The target is a secreted protein, or possibly one domain of it: MAFQTEFEFTLPKGYVDGEGNLHRQGIMRLATAADEVLPLKDPRVQQNPAYLTVILLSRVMVKLGSLPEVNPRIVEGLFVSDLSYLQEFYRQINDGGAAQVKAVCPRCEHAFTMELAPGE

The starting antibody Fv, with each chain numbered sequentially: VH: QVQLVQSGAEVKKPGSSVKVSCKASGYNFLRHAMSWVRQAPGQGLEWIGGIIPLTDKANYNAKFQGRVTITVDKSTTTAYMELSSLRSEDTAVYFCARGGRGIFFVFMEVWGQGTTVTVSS VL: DIQMTQSPSSLSASVGDRVTITCKASQSVLNFLAWYQQKPGKAPKFLIYAASLLESGVPDRFSGSGSGTDFTLTISSLQPEDFATYFCQQYYFVPWTFGQGTKLEIK

The two are predicted to dock like this:
């Protein structure tokens, strides 16, 4: 069974673009070491460490609706409830939070369960 | 197992300096911020500053800028906080605290046991 | 600097009680709000991030809510180990600042 690296999500409220279109459905990929290291060098993170959340999320959001790209300005424009949702989603897919990620990665059962759960 | 072990208690005279160490183990030292927080007797918590070990970039609470230096030694995975020109109001317990990884970078997830610094003449 | 004000400063409660502690920021911190527990003579323990998200291993009787300037920590059914001092902390803008603490004592 192939290891899943991309996970679909639906924002609670959604991002409204400049034309008034609503973008709720998206894809987040697993973070790499580079994703967690390179944003630390950004001057905006050095000035205000909370900005790391914005940059890191923009790197790992592969898709949000029909937007041509997801960049830091898009993440800055999210409703606070959507930002909270994405922070938790990030934790769930990258850390394996509660030993497994059933709601977001049913296809990982073989590789994930064998590596995290002691016996099944 | 993630651990932060701090140096022992110190008694200092006004005008002198103190350097507190925080030895980290059980994780990738470079990926996590290290913060320093103090607590005066019977008082709340006060953030002094922090450092990003990967880049050696430190941020300081302006209240302490000019008197505090936060550094890391990557080879020993140890963080240091040095406070100079000590005054009696600097009497406190000083904690190191490690941030999370990734978007959890800014949180103080793991704390050292604390180092009591007493400044008296 | 962003000031964090907690209410109440102290409170007495019994095992099994539901307890609510509030935290007010002097300006919006969005959801960049954390909660810590500290027992006497010990270092603080991280409980909640992003106003409402529990750190791994924290019992689900703890919950957080709020955004902007007004935040709440709730313990749904107090246990003996929950008697401690609780601090909120904003991490939106440097310097990071803490509330003055709420001491939760056994009645």
């Amino acid at each position: 069974m192939a290891f899943q690296t991309e996970f679909e999500f639906t924002l609670p409220k959604g991002y409204v673009d400049g034309e008034g279109n609503l973008h709720r459905q998206g894809i987040m990929r697993l973070a790499t070491a580079a994703d967690e290291v390179l944003p630390l060098k950004d001057p905006r993170v050095q000035q205000n460490p909370a900005y790391l959340t914005v940059i890191l999320l923009s790197r790992v959001m592969v898709k949000l609706g029909s937007l041509p790209e997801v960049n830091p300005r898009i993440v800055e424009g999210l409703f606070v409830s959507d930002l909270s949702y994405l922070q938790e989603f990030y934790r769930q897919i990258n850390d394996g939070g509660a030993a497994q990620v059933k709601a977001v990665c049913p296809r990982c059962e073989h590789a994930f369960t064998m590596e995290l759960a002691p016996g099944e | 197992q993630v651990q932060l072990v701090q140096s022992g208690a110190e008694v200092k005279k006004p005008g002198s300096s103190v350097k507190v160490s925080c030895k980290a183990s059980g994780y990738n030292f470079l990926r996590h911020a290290m913060s320093w927080v103090r607590q005066a007797p019977g008082q709340g918590l006060e953030w002094i500053g922090g450092i990003i070990p990967l880049t050696d970039k430190a941020n300081y609470n302006a209240k302490f800028q000019g008197r505090v230096t936060i550094t890391v030694d990557k080879s020993t995975t140890t963080a240091y906080m040095e406070l100079s020109s000590l005054r009696s109001e600097d009497t406190a317990v000083y904690f190191c605290a490690r941030g999370g990884r990734g978007i959890f970078f800014v949180f103080m997830e793991v704390w050292g046991q604390g180092t009591t610094v007493t400044v008296s003449s | 600097d962003i000031q964090m004000t907690q209410s109440p400063s102290s409170l007495s409660a019994s095992v099994g009680d539901r307890v609510t502690i509030t935290c007010k920021a002097s300006q919006s911190v969005l959801n960049f709000l954390a909660w810590y527990q500290q027992k006497p003579g010990k270092a603080p323990k991280f409980l909640i991030y992003a106003a409402s998200l529990l750190e791994s291993g924290v019992p689900d009787r703890f919950s957080g809510s709020g955004s902007g300037t007004d935040f709440t920590l709730t313990i749904s059914s107090l246990q003996p180990e929950d008697f401690a001092t609780y601090f909120c902390q904003q991490y939106y803008f440097v310097p990071w600042t803490f509330g003055q603490g709420t001491k939760l004592e056994i009645k």

Every structure here is a computed model of the complex, and every binding outcome is a prediction from such models, not a measurement.

Problem: The starting design is the first parent, and a variant combines heavy A33Y with light F93N. Heavy Ala33 has no consistent target contact, and light Phe93 only grazes target Asn48. What happens to predicted affinity?

Solution: It rises sharply, and this variant becomes the parent. Heavy Tyr33 rests against target Pro49, while light Asn93 hydrogen-bonds to target Asn48. Aromatic rings pack well on proline and amides pair well with each other, so either substitution could contribute.

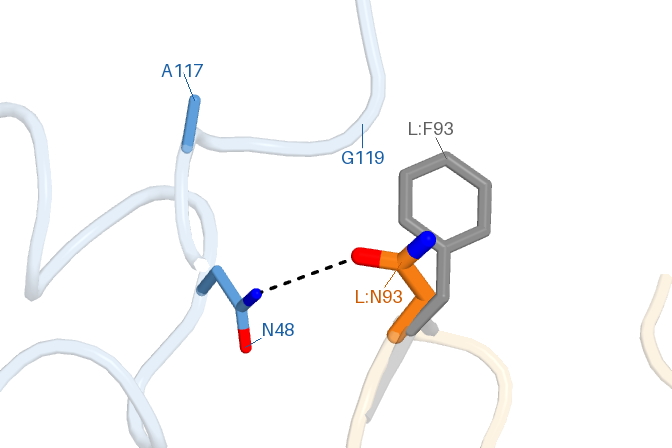
Light F93N near target Asn48, Ala117 and Gly119, with the old binder overlaid on the new pose, the old side chain gray, the new one orange and target residues blue. The close-ups each come from a single predicted structure, whose polar contacts are dashed; a bond that most other predictions lack is treated as absent in the text.

Problem: Heavy Leu54 touches target Leu40 and Lys41, and heavy Phe105 lies against target Leu40, Pro49 and Leu52. How do heavy L54W and F105L fare together?

Solution: Predicted affinity falls, so the parent stays. Heavy Trp54 adds target Val37 to its contacts, but heavy Leu105 keeps only target Leu52. The extra reach of the indole probably fails to repay the loss of a ring spanning this hydrophobic patch, though neither substitution is tested alone.

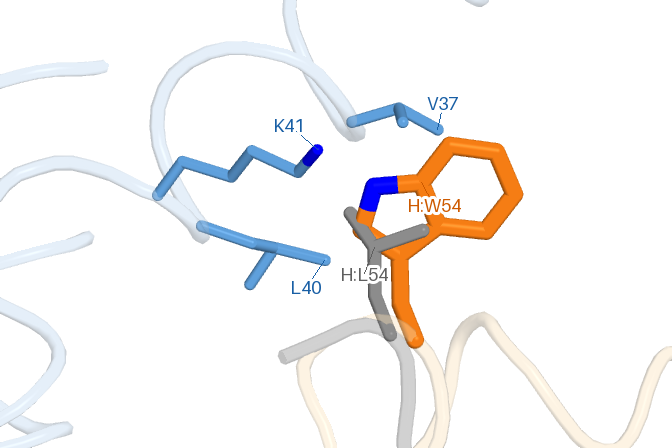
Heavy L54W beside target Val37, Leu40 and Lys41.

Problem: Heavy Ile103 makes a backbone hydrogen bond to target Thr53 and nestles among target Thr53, Leu56, Leu57, Gln87 and Tyr90. Light Val94 skims target Gln47, Asn48 and Pro49. What follows from heavy I103L with light V94L?

Solution: A large fall in predicted affinity leaves the parent in place. Light Leu94 meets target Pro49, the binder shifts, and heavy Leu103 loses target Thr53. Heavy Phe104 also parts from target Arg91, and heavy Phe105 from target Pro49. Added bulk at light 94, altered branching at heavy 103, or both may unseat CDR-H3.

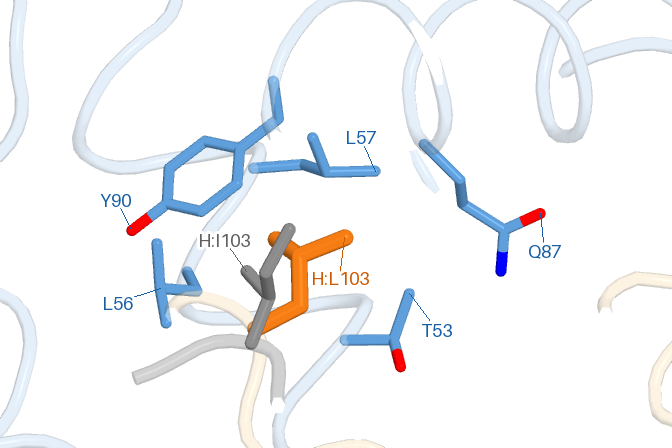
Heavy I103L among target Thr53, Leu56, Leu57, Gln87 and Tyr90.

Problem: Light Phe32 contacts target Ala50, Leu83 and Leu116, and light Asn93 hydrogen-bonds to target Asn48. What is the effect of light F32Y plus N93F?

Solution: Predicted affinity holds about level, and the parent is kept. Light Tyr32 retains only target Ala50. Light Phe93 leans on target Asn48 without a hydrogen bond, but the backbone of light Val94 now supplies one, which may offset the loss.

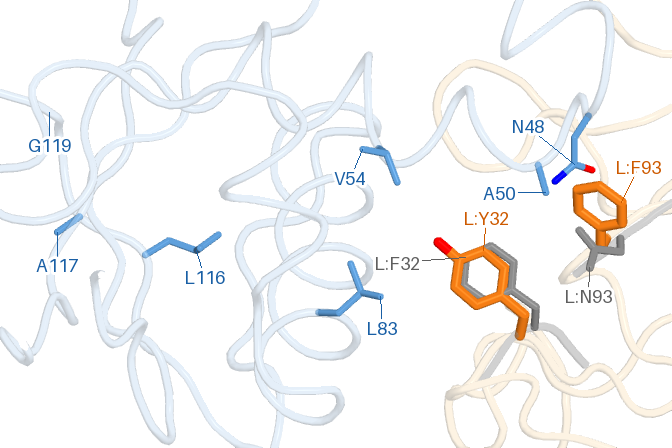
Light F32Y and N93F with target residues including Asn48, Ala50, Leu83 and Leu116.

Problem: In CDR-L1, light Asn31 touches target Val80 and hydrogen-bonds to target Ser84 and Gln87. What does light N31D do alone?

Solution: It raises predicted affinity and is carried forward. Light Asp31 preserves the hydrogen bonds while giving up the contact with target Val80. A carboxylate can accept stronger hydrogen bonds than a neutral amide, which plausibly suits these polar groups on a target helix.

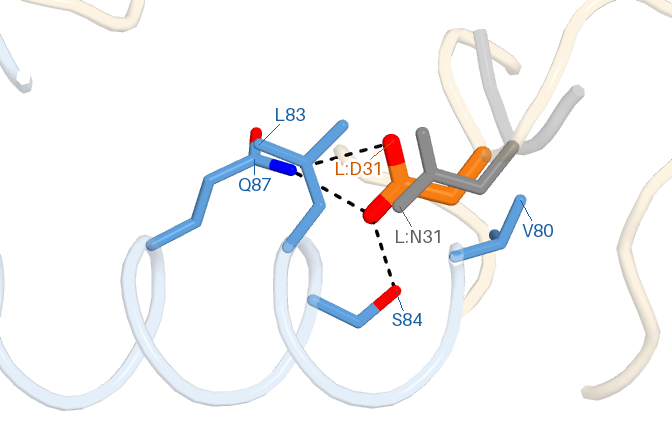
Light N31D facing target Val80, Leu83, Ser84 and Gln87.

Problem: Heavy Ile103 still sits among target Thr53, Leu56, Leu57, Gln87 and Tyr90. What if heavy I103L is the only substitution?

Solution: Predicted affinity falls, and isoleucine stays. Heavy Leu103 leaves that pocket for target Leu40 and Leu52. Heavy Arg101 trades its salt bridge with target Glu36 for one with target Asp95, and heavy Phe104 loses target Arg91. The β-branched isoleucine may hold the loop in place more reliably in this parent.

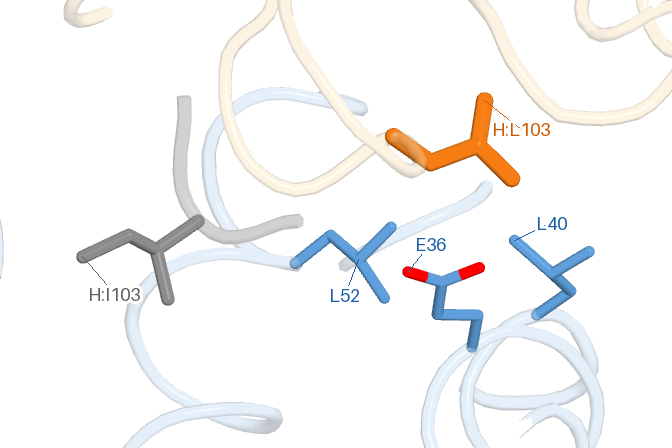
Heavy I103L near target Glu36, Leu40 and Leu52, with the old binder overlaid on the new pose.

Problem: Light Val94, in CDR-L3, makes only glancing contact with target Gln47, Asn48 and Pro49. How does light V94W compare with the parent?

Solution: Predicted affinity falls steeply, and the variant is set aside. Light Trp94 presses against target Gln47 and Asn48, a gain in contact that does not itself explain the result. Since the variant with light Leu94 also fared badly, this position may have little room for a larger side chain.

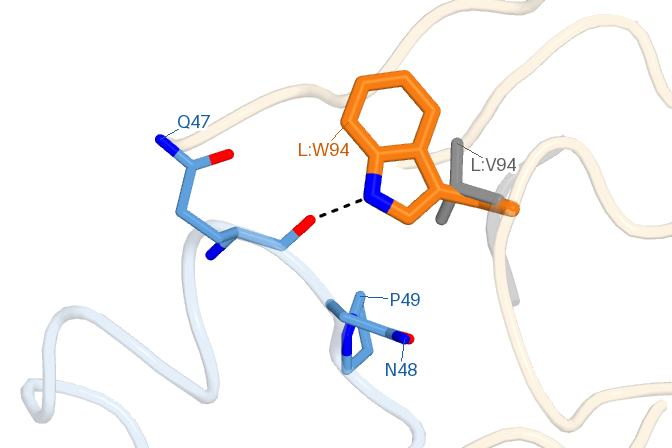
Light V94W next to target Gln47, Asn48 and Pro49.

Problem: A variant pairs heavy F105Y with light L30Q. Heavy Phe105 covers target Leu40, Pro49 and Leu52, and light Leu30 touches target Val80. What is the outcome?

Solution: The pair lowers predicted affinity and is not kept. Both new residues retain the old partners, although light Asn93 loses its hydrogen bond to target Asn48. Each substitution brings a polar group to a nonpolar surface, where it probably sheds water without gaining a compensating bond.

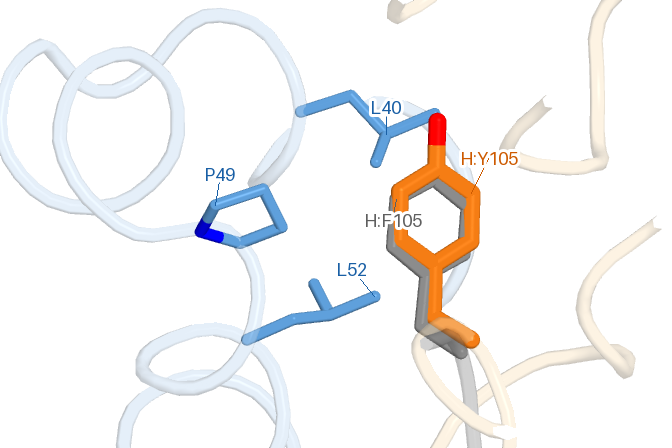
Heavy F105Y against target Leu40, Pro49 and Leu52.

Problem: Light Tyr92 hydrogen-bonds through its backbone to target Asn48. What comes of light Y92R?

Solution: Predicted affinity is essentially unchanged, so the parent stands. Light Arg92 makes the same bond. Its use of main-chain atoms likely explains why such a different side chain is tolerated.

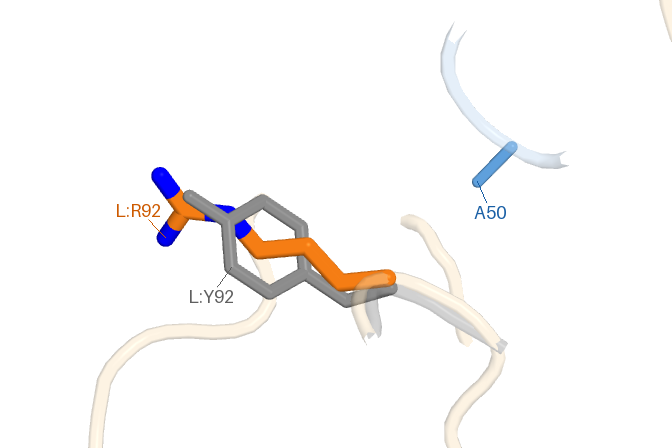
Light Y92R near target Ala50.

Problem: Heavy Ile103 occupies its pocket beside target Thr53, and light Trp96 rests on target Pro49. How does heavy I103L fare together with light W96F?

Solution: There is little change in predicted affinity, and neither substitution is adopted. Light Phe96 still meets target Pro49, and heavy Leu103 here keeps the pocket contacts and the backbone bond to target Thr53. Leucine thus seems tolerable when the loop stays seated. The contacts do not show whether or how the smaller ring at light 96 helps.

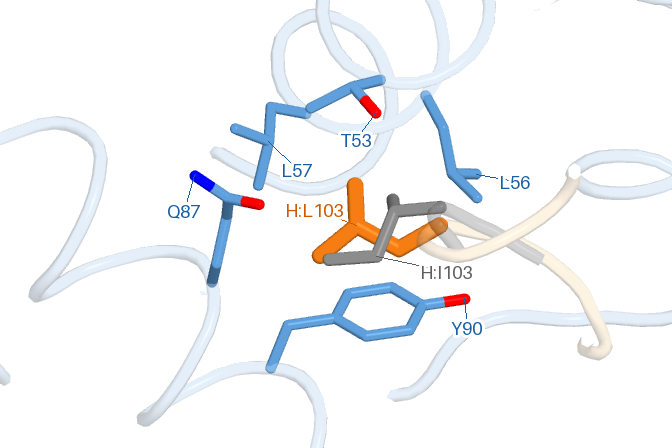
Heavy I103L with target Thr53, Leu56, Leu57, Gln87 and Tyr90.

Problem: Heavy Tyr33 lies on target Pro49, while light Asn93 bonds to target Asn48. What do heavy Y33F and light N93F do together?

Solution: Predicted affinity falls, and the parent remains. Heavy Phe33 still covers target Pro49, but light Phe93 hardly reaches target Asn48. The lost hydrogen bond may matter because, unlike in the earlier N93F variant, the backbone of light Val94 does not replace it. Removing the hydroxyl at heavy 33 could also contribute.

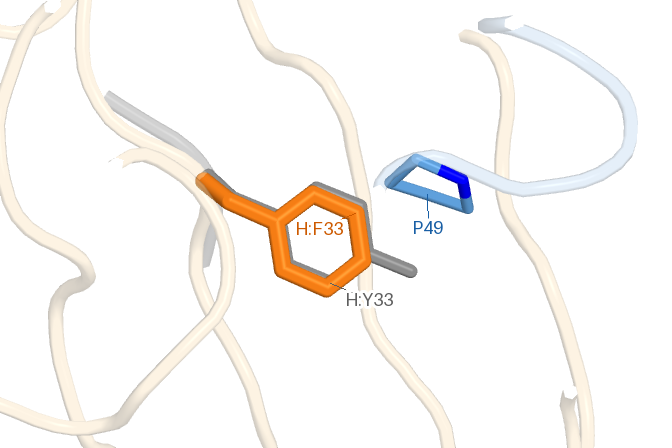
Heavy Y33F beside target Pro49.

Problem: Light Leu30 contacts target Val80, and the backbone of light Tyr92 bonds to target Asn48. What results from light L30D with Y92V?

Solution: Predicted affinity falls far below that of the parent, which is retained. The complex cannot be modelled with confidence, so the new contacts are unknown. A charge beside nonpolar target Val80 could be costly, as could a β-branched residue that strains CDR-L3, but both ideas are conjecture.

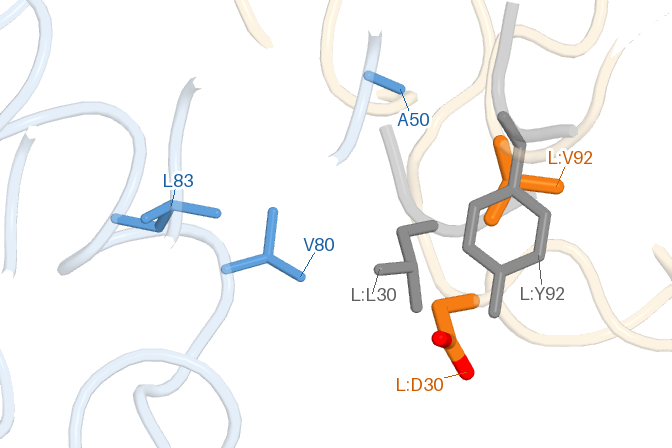
Light Y92V and L30D with target Ala50, Val80 and Leu83.

Problem: Heavy Ile52 touches target Leu40, and heavy Gly102 brushes target Glu36, Leu52, Leu56 and Tyr90. How does a variant with heavy I52V and G102S compare?

Solution: The fall in predicted affinity is large, and both substitutions are dropped. Heavy Val52 keeps target Leu40, while heavy Ser102 contacts target Glu36 and hydrogen-bonds to target Tyr90. These contacts do not account for the fall. Glycine may permit a backbone shape or close approach that serine makes costly, though the valine cannot be excluded.

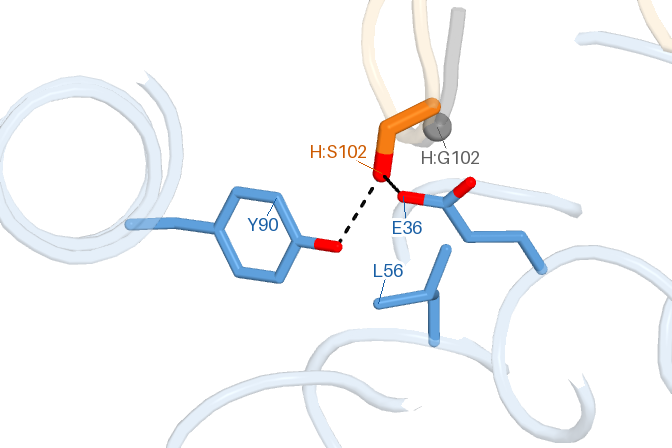
Heavy G102S near target Glu36, Leu56 and Tyr90.

Problem: Heavy Phe104 lies along target Gln87, Tyr90 and Arg91, and light Tyr91 scarcely meets target Ala50. What happens with heavy F104W and light Y91T?

Solution: Predicted affinity rises, making this variant the parent. Heavy Trp104 keeps target Gln87 and Arg91 and hydrogen-bonds to target Asp95, while light Thr91 remains peripheral. Elsewhere, heavy Ile52 gains target Val45 and Gln46, but the light chain loses hydrogen bonds to target Gln87 and Arg91. The indole NH, a donor that phenylalanine lacks, is a plausible benefit, although the two substitutions are never separated.

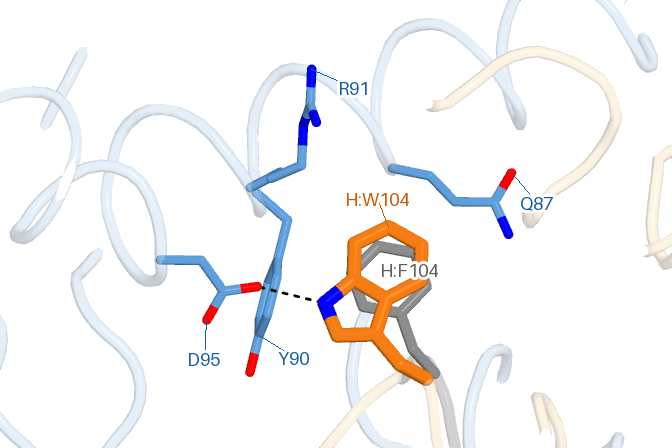
Heavy F104W alongside target Gln87, Tyr90, Arg91 and Asp95.

The best design overall carries heavy A33Y and F104W with light N31D, Y91T and F93N. Its interface is confidently modelled, and its predicted affinity is far above that of the start.

Its sequence is: VH: QVQLVQSGAEVKKPGSSVKVSCKASGYNFLRHYMSWVRQAPGQGLEWIGGIIPLTDKANYNAKFQGRVTITVDKSTTTAYMELSSLRSEDTAVYFCARGGRGIWFVFMEVWGQGTTVTVSS VL: DIQMTQSPSSLSASVGDRVTITCKASQSVLDFLAWYQQKPGKAPKFLIYAASLLESGVPDRFSGSGSGTDFTLTISSLQPEDFATYFCQQTYNVPWTFGQGTKLEIK

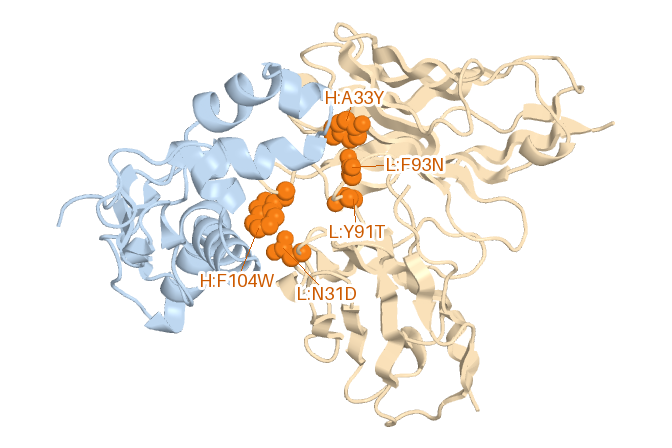
The whole final complex, with the target pale blue, the binder pale orange and side chains that differ from the start as orange spheres.

The predictions favor a binder whose CDR-H3 sits firmly against the target's helices. Isoleucine at heavy 103 most reliably fills the pocket by target Thr53, Leu56 and Leu57, and phenylalanine at heavy 105 spans target Leu40, Pro49 and Leu52. In the best design, tryptophan at heavy 104 reaches target Asp95, and heavy Arg101 pairs with target Glu36.

Around target Pro49, the models favor aromatic rings, with tyrosine at heavy 33 and tryptophan or possibly phenylalanine at light 96. Target Asn48 is best met with hydrogen bonds, here from light Asn93 and the backbone of light 92. In CDR-L1, the preferred arrangement is nonpolar light Leu30 on target Val80 and light Asp31 beside target Ser84.

The predictions argue against extra bulk at light 94. On the less certain evidence of paired substitutions, they also disfavor polar groups at light 30 or heavy 105, a smaller side chain at heavy 105, and replacing heavy Gly102.